# Substitutions in a minibinder against chloramphenicol acetyltransferase

The target is chloramphenicol acetyltransferase from Flavobacterium.

Target sequence: MKQQIDLENWNRKAHFHFFKTFEEPFFGVTAVVDIQNALRFAKEQNQSLFCTYLYCCLKAISEVSALNLRIEDSEVYQYPYSHASATILRPDGTFGFSYIPFYSDFLTFTVAAKQEIVRVQNTSGLFTRTFDEANLIHISTFPNLHFLALSHARKFSISDSCPKITFGKFEKTDNKIAMPVAVHVHHALADGRDVEHFFVAFQKNLNEL

Starting minibinder sequence: SPRTLEELSLSNPEDRAEFVEAAEEYIASGEAPYKTVDEYLAAVKKGEHLVFEYKGEPIILANGKIYRHR

The predicted pose of the binder on its target:
């Protein structure tokens, strides 16, 4: 259940008002995570690697409160966690948006995620259904590119404050499997240290599978 | 979430009744992939994976079993 932030008494009040006026209020950080354990786990459990690390990602989001803040009608709301809106590629080469509910239980999440992916693959168009929750993380993938950096096209006139996370092509190195992850967050709601905490939590969740 | 995943047993009359009611509501919603409760019971036996909501909580079919968060 979301809770409204008392802006007048929020310690980031000044930062919020400063950054929300930026024409480009999102900033981005790209780093790698080691998915060796996630790959092992997914193979052992006969489970989708994407659904496995998406779970770890959303769980990590739930552990970093700033990444669950949203701007709605000029107010700030704190959510306890966020769902995923991932782009899903179809056989015809187009993509559609999915709406994957987050569940803290891994089995529940992965069943729901696979069900939603299949649903989107059997639809056409960009917007495949309505979803009433504002607490989304926008997810994209570059399955064939091990990117070093990434920037997003943005529509400047919209009030979108959802974090954007992109997963790249993983590559095997010495003793690890490195996957690039780009995270873009609304600077009125989050700072660089919040993104650092996310990467620490994400790596921890990947390792604890 | 404080919820725990609990297995429903189709040999338990209360668990079976809960599953049947949940399946009937899902079918009535128009979003269900099956049209009868017997098809859902068969899906469990086949080990099909499915999630749907009942009374605000998920019902999960996986690995030949039925689960509910409580």
């Amino acid at each position: 259940m979301k809770q409204q932030i008392d802006l007048e008494n929020w310690n980031r009040k000044a930062h919020f008002h400063f950054f929300k006026t930026f024409e480009e209020p999102f900033f981005g950080v790209t780093a790698v995570v080691d998915i060796q354990n996630a790959l092992r786990f997914a193979k052992e459990q006969n489970q989708s690697l994407f659904c496995t690390y998406l779970y770890c990602c959303l769980k990590a989001i739930s552990e970093v409160s700033a990444l669950n803040l949203r701007i709605e009608d000029s107010e700030v709301y704190q959510y306890p966690y966020s769902h995923a809106s991932a782009t899903i590629l179809r056989p015809d080469g187009t993509f559609g948006f999915s709406y994957i509910p987050f569940y803290s239980d891994f089995l529940t999440f992965t069943v729901a995620a696979k069900q939603e992916i299949v649903r989107v693959q059997n639809t056409s168009g960009l917007f495949t259904r309505t979803f009433d929750e504002a607490n989304l993380i926008h997810i994209s993938t570059f399955p064939n590119l091990h990117f070093l950096a990434l920037s997003h096209a943005r529509k400047f006139s919209i009030s979108d404050s959802c974090p954007k996370i992109t997963f790249g092509k993983f590559e095997k190195t010495d003793n690890k499997i490195a996957m690039p992850v780009a995270v873009h967050v609304h600077h009125a709601l989050a700072d660089g240290r919040d993104v650092e905490h996310f990467f620490v939590a994400f790596q921890k969740n990947l390792n604890e599978l | 979430s404080p919820r725990t995943l609990e297995e429903l047993s189709l040999s338990n009359p209360e668990d079976r009744a809960e599953f049947v009611e949940a399946a009937e509501e899902y079918i009535a919603s128009g979003e269900a992939p099956y049209k009868t409760v017997d098809e859902y019971l068969a899906a469990v036996k086949k080990g099909e994976h499915l999630v749907f909501e009942y009374k605000g909580e998920p019902i999960i079919l996986a690995n030949g079993k039925i689960y509910r968060h409580r």

Every structure here is predicted, and every binding outcome is inferred from those structures rather than measured.

## Binder strands 1 to 3

The first step, p.Leu5Phe, places an aromatic ring on strand 1 of the binder. The starting design, which serves as the initial working design, has no reliable placement on the target, so no contacts can be assigned to its Leu5. The p.Leu5Phe variant is predicted to bind the target less avidly than the working design. Its placement is also uncertain, so contacts cannot explain the decline. Leu5 stays.

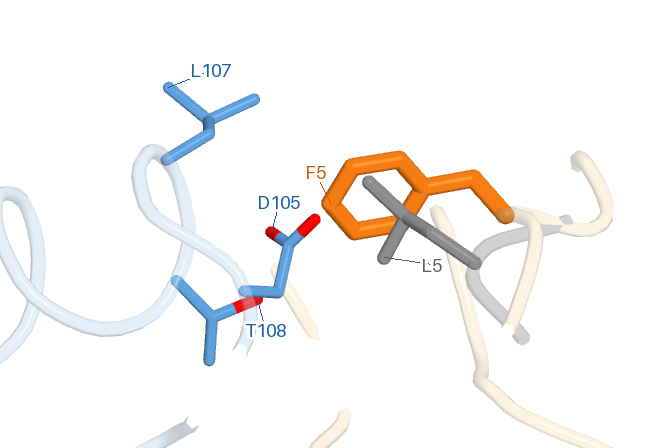
Binder substitution p.Leu5Phe, with the old side chain in gray, the new one in orange, and target residues Asp105, Leu107 and Thr108 in blue. The close-ups each come from a single predicted structure, whose polar contacts are dashed; only those that persist from model to model count as bonds in the text.

On strand 3, p.Ala62Gly removes the methyl group of binder Ala62, whose target partners are likewise unknown. The computed outcome is a loss of binding to the target. The model still settles on no dependable arrangement of the two chains. Glycine generally destabilizes strands, which may contribute, and the substitution is dropped.

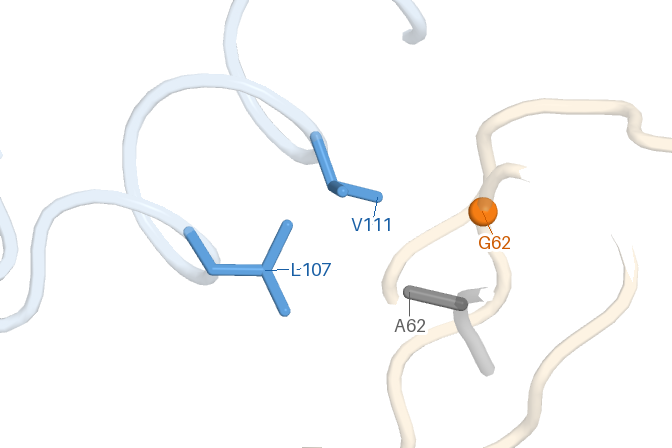
Binder substitution p.Ala62Gly, shown with target Leu107 and Val111.

In the same strand, p.Pro58Val exchanges a rigid proline, with no assignable contacts, for a branched residue common in sheets. Carrying p.Pro58Val, the binder is expected to bind worse than the working design. The complex remains unresolved and offers no structural reason, so the starting sequence continues unchanged.

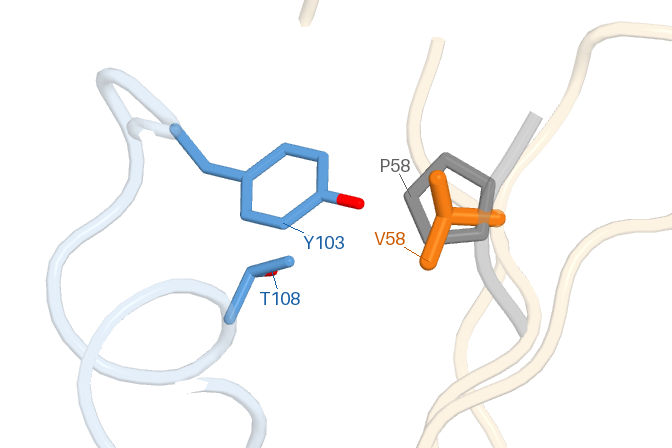
Binder substitution p.Pro58Val, shown with target Tyr103 and Thr108.

On strand 2, p.Val51Tyr replaces a short aliphatic side chain, also without defined partners, with a ring bearing a hydroxyl. This variant is predicted to bind the target more avidly than the working design. The binder now takes up a defined position: its Tyr51 hydrogen-bonds to target Tyr103, rests against target Tyr103, Val111 and Ala112, and makes a backbone hydrogen bond to target Gln115. Tyrosine probably suits this site because it reaches farther than valine, covering nonpolar helix residues while offering a polar group to the neighbouring loop. The substitution is carried forward.

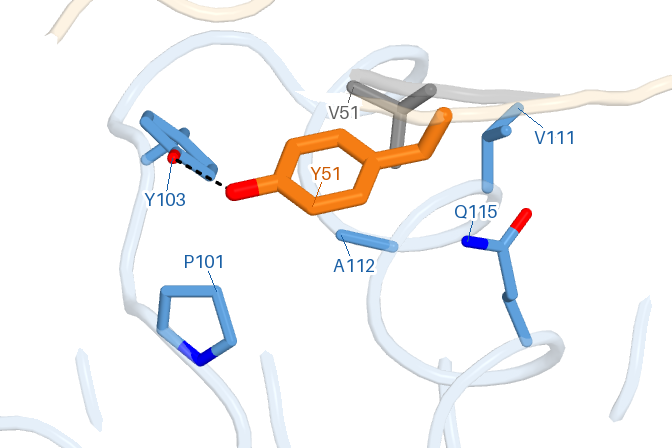
Binder substitution p.Val51Tyr, shown with target Pro101, Tyr103, Val111, Ala112 and Gln115.

## The target loop at Tyr103 and Asp105

The substitution p.Leu5Lys introduces a positive charge where binder Leu5 now lies against target Asp105. The modelled outcome is a large gain in binding to the target. Lys5 preserves the contact with Asp105 and adds a salt bridge to it. The likely reason is that leucine offers nothing to a carboxylate, whereas lysine supplies an opposite charge at the end of a hydrocarbon stem that can still pack. Lys5 joins Tyr51 in the working design.

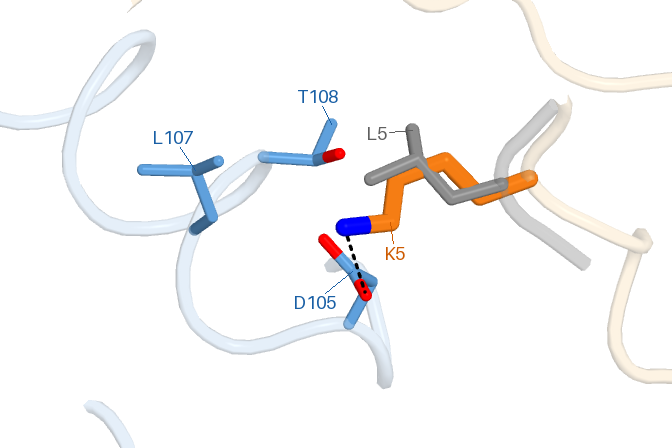
Binder substitution p.Leu5Lys, shown with target Asp105, Leu107 and Thr108.

Next, p.Glu53Leu makes an acidic position on binder strand 2 nonpolar. The existing Glu53 only grazes target Tyr103. Carrying p.Glu53Leu, the binder is predicted to bind better than the working design. Leu53 is just as marginal a partner for Tyr103, but binder Tyr51 now also packs against target Gln115. The benefit may therefore be indirect: leucine could steady the strand that carries Tyr51, or shedding a negative charge could ease the approach to the target loop that holds Asp105. The working design now contains p.Leu5Lys + p.Val51Tyr + p.Glu53Leu.

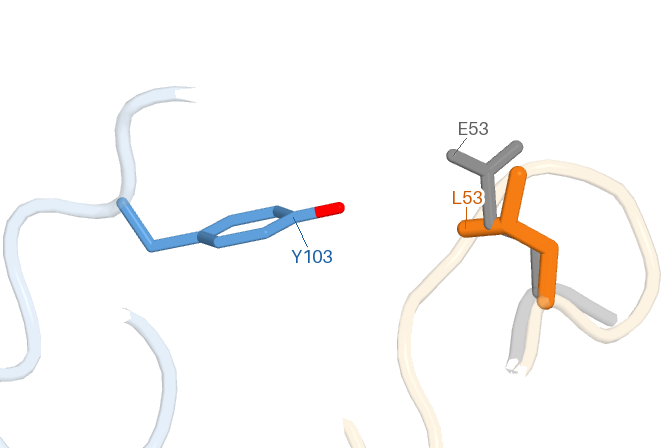
Binder substitution p.Glu53Leu, shown with target Tyr103.

## The target helix from Leu107 to Gln115 and its adjoining loop

With p.Ala62Asn, a larger, polar side chain replaces the binder methyl group that sits against target Leu107. The variant is expected to bind the target less avidly than the working design. Asn62 still meets Leu107, but binder His49 loses its contact with target Val111, and binder Ile60 comes away from Leu107. An amide is a poor match for leucine, and its extra bulk may hold the sheet off the helix. Ala62 is retained.

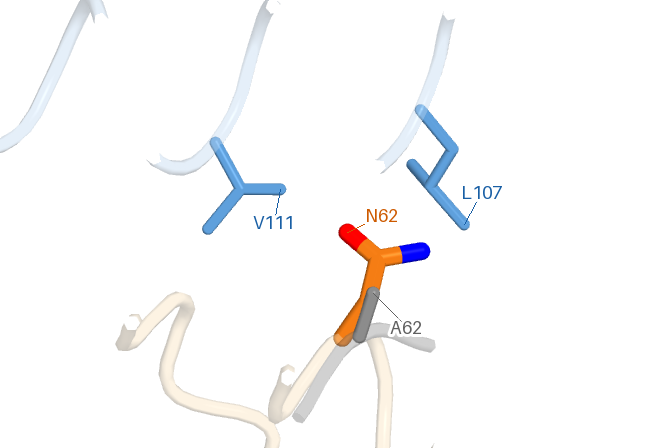
Binder substitution p.Ala62Asn, shown with target Leu107 and Val111.

The substitution p.Lys5Phe puts an uncharged ring in place of the binder lysine that touches target Asp105 and pairs with its charge. The predicted outcome is a large loss of binding to the target. Phe5 lies against both Asp105 and target Leu107, but the salt bridge is gone, and binder Tyr51 no longer packs against target Gln115. Added nonpolar contact apparently cannot replace the charge pair, a reading consistent with the earlier advantage of lysine over leucine. Lys5 stays.

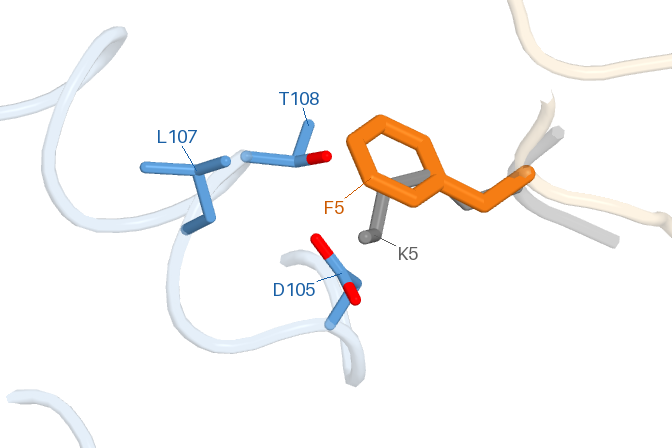
Binder substitution p.Lys5Phe, shown with target Asp105, Leu107 and Thr108.

On strand 2, p.Leu50Tyr enlarges a binder residue that makes only glancing contact with target Val111 and Gln115. Carrying p.Leu50Tyr, the binder is modelled as binding worse than the working design. Tyr50 settles against Gln115, while binder Tyr51 loses target Val111 and binder Ile60 loses target Leu107. The new ring seems to gain its peripheral contact by shifting the sheet away from more central nonpolar ones. The substitution is not kept.

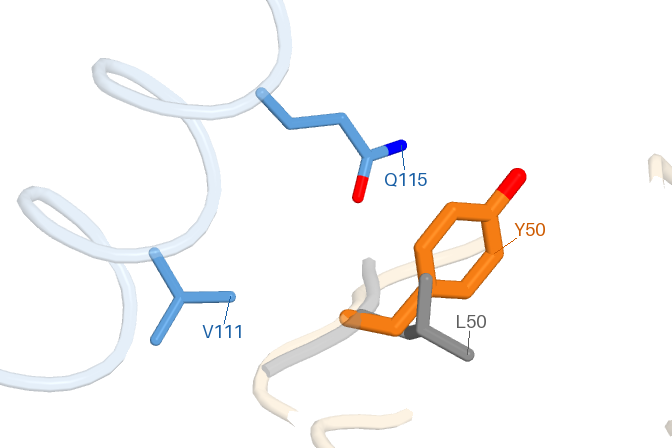
Binder substitution p.Leu50Tyr, shown with target Val111 and Gln115.

On strand 4, p.Tyr67Trp gives a larger ring system to a binder position that rests on target Leu107. This variant is predicted to bind the target about as well as the working design. Trp67 only brushes Leu107, so its size buys no closer fit. A large aromatic residue may preserve enough of the local structure to offset the lighter contact. The working design keeps Tyr67.

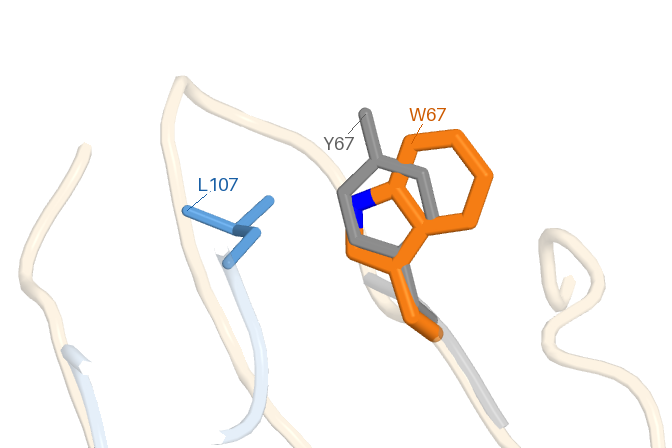
Binder substitution p.Tyr67Trp, shown with target Leu107.

The substitution p.Tyr51Met swaps a ring for a flexible chain. Binder Tyr51 packs against target Tyr103, Val111, Ala112 and Gln115, with a hydrogen bond to Tyr103 and a backbone hydrogen bond to Gln115. The computed outcome is a loss of binding to the target. Met51 retains only the Ala112 contact and the backbone bond, and binder Ile60 separates from target Leu107. Length and hydrophobicity alone appear insufficient, although this step does not separate the value of the ring from that of its hydroxyl. Tyr51 remains.

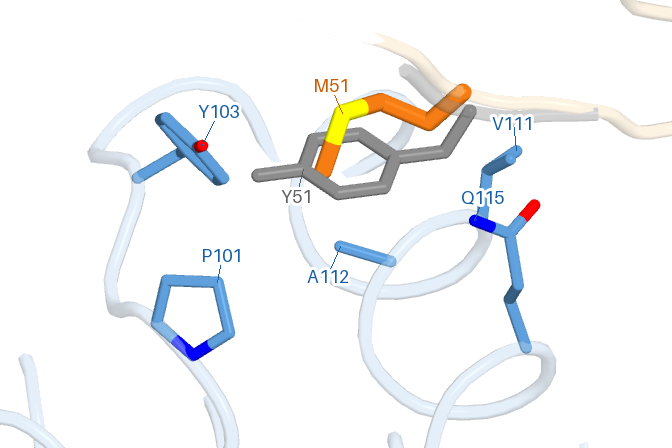
Binder substitution p.Tyr51Met, shown with target Pro101, Tyr103, Val111, Ala112 and Gln115.

## Binder strands 3 and 4 opposite target Leu107 and Thr108

With p.Tyr67His, a smaller, more polar ring replaces the binder tyrosine lying against target Leu107. Carrying this substitution, the binder is expected to bind worse than the working design. His67 scarcely reaches Leu107. Tryptophan loosens the same contact without a predicted penalty, so that change alone does not explain the result, and ring size or polarity may matter as well. Tyr67 is retained.

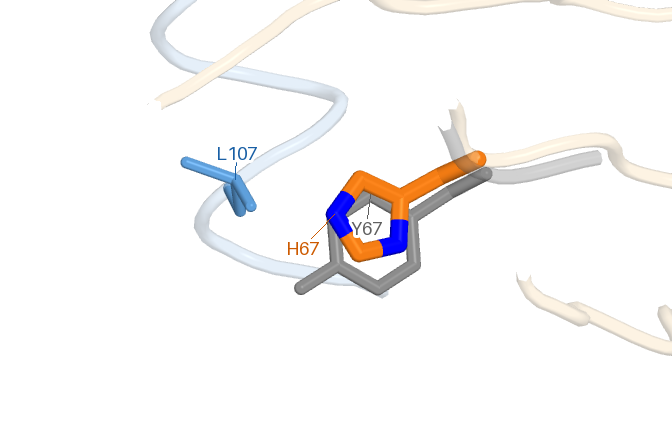
Binder substitution p.Tyr67His, shown with target Leu107.

Farther along strand 4, p.His69Asp introduces an acid where binder His69 both packs against target Thr108 and hydrogen-bonds to it. The variant is predicted to bind the target far less avidly than the working design. Asp69 maintains both interactions with Thr108, but brings its negative charge close to target Asp105, and binder Ile60 loses target Leu107. Repulsion between the carboxylates is the most plausible cause, and the surviving hydrogen bond does not appear to compensate. His69 stays.

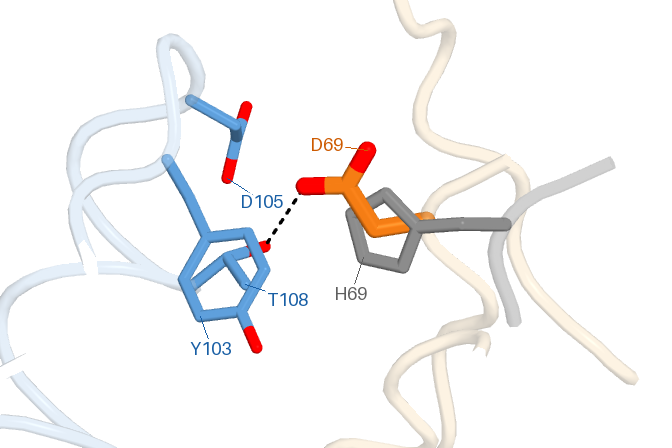
Binder substitution p.His69Asp, shown with target Tyr103, Asp105 and Thr108.

The substitution p.Ala62Ile adds branched, nonpolar bulk where binder Ala62 meets target Leu107. The modelled outcome is a large loss of binding to the target. Ile62 still touches Leu107, and binder His69 gains a contact with target Asp105, but binder His49 leaves target Val111 and binder Tyr67 leaves Leu107. Since both polar asparagine and nonpolar isoleucine disturb other contacts, size is probably the shared problem, with the larger side chain acting as a wedge. The substitution is dropped.

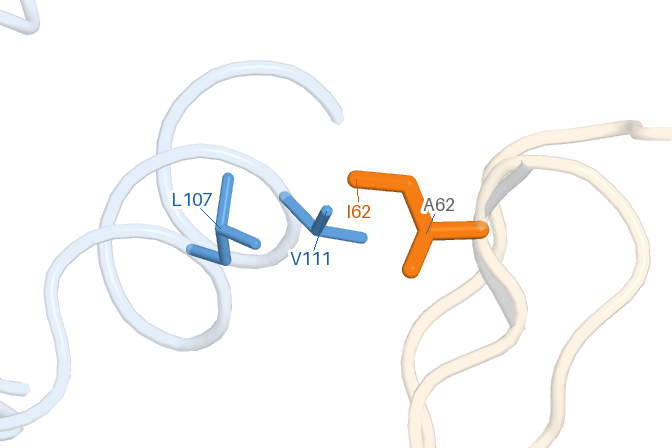
Binder substitution p.Ala62Ile, shown with target Leu107 and Val111.

At the same position, p.Ala62Gly is now applied to a working design in which the alanine has a defined contact with target Leu107. Carrying p.Ala62Gly, the binder is predicted to bind worse than the working design. Gly62 has no consistent partner on the target, and binder Tyr51 loses its packing against target Gln115. Together with the larger replacements, this suggests that a methyl group fills the available space, while glycine leaves a gap and may loosen the strand. Ala62 remains.

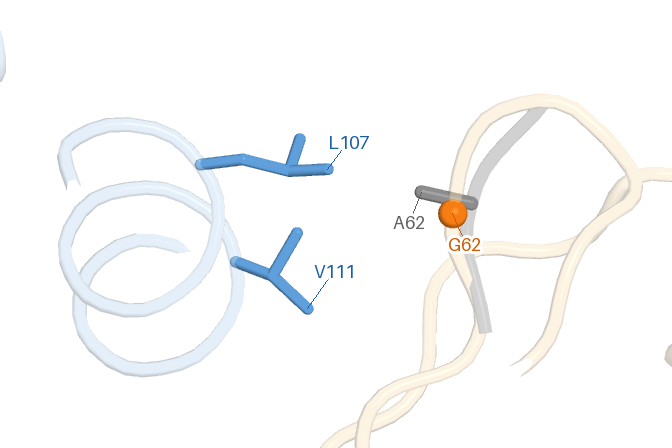
Binder substitution p.Ala62Gly, shown with target Leu107 and Val111.

On strand 4, p.Tyr67Leu puts an aliphatic side chain in place of the binder ring that contacts target Leu107. This variant is expected to bind the target less avidly than the working design. Leu67 only skims Leu107, and binder Tyr51 again loses its packing against target Gln115. Hydrophobicity alone thus seems inadequate here. A preference for a large aromatic side chain would account for the tryptophan, histidine and leucine results together. Tyr67 is kept.

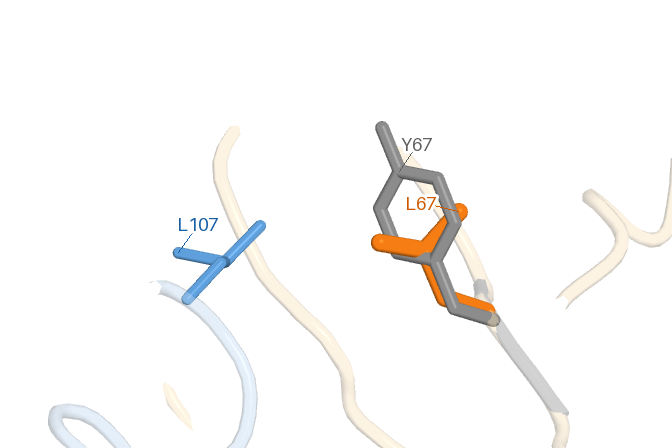
Binder substitution p.Tyr67Leu, shown with target Leu107.

## The whole interface

The best design overall is p.Leu5Lys + p.Val51Tyr + p.Glu53Leu. It is predicted to bind far better than the starting design, and its interface is modelled with confidence.

Final sequence: SPRTKEELSLSNPEDRAEFVEAAEEYIASGEAPYKTVDEYLAAVKKGEHLYFLYKGEPIILANGKIYRHR

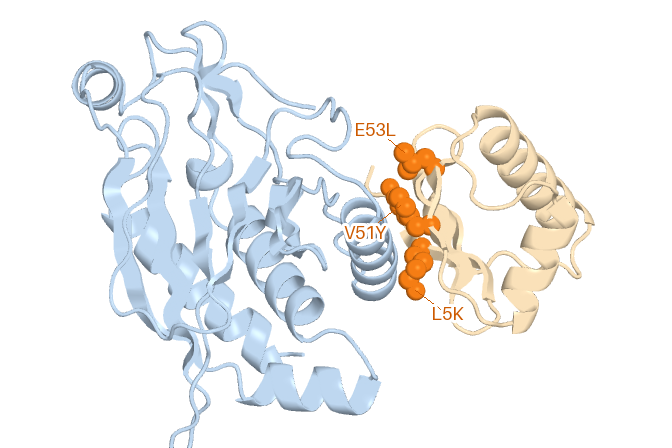
The final complex, with the target in pale blue, the binder in pale orange, and the side chains changed by p.Leu5Lys + p.Val51Tyr + p.Glu53Leu as orange spheres.

The predictions favor a binder sheet that lies closely along the target helix from Leu107 to Gln115 and complements the adjoining loop. Binder position 51 does best with tyrosine, which hydrogen-bonds to target Tyr103 and covers target Val111, Ala112 and Gln115. Binder position 5 does best with a positively charged lysine opposite target Asp105. Leucine is preferred to glutamate at binder position 53, probably for indirect reasons.

Around target Leu107, the favored binder residues are a small alanine at position 62 and a large aromatic, tyrosine or tryptophan, at position 67. Binder His69 supplies a hydrogen bond to target Thr108 without a negative charge. Binder Pro58 rests on target Tyr103 and Thr108, and is preferred to valine in the starting design. Binder Ile60 spans target Leu107, Thr108 and Val111, and binder His49 touches target Val111, although no substitution tests either position.

The predictions disfavor an acid near target Asp105, a nonpolar replacement for binder Lys5, and methionine in place of binder Tyr51. They also disfavor glycine or added bulk at binder position 62, smaller side chains at position 67, and tyrosine at position 50, where a new contact at the edge comes at the expense of packing along the target helix.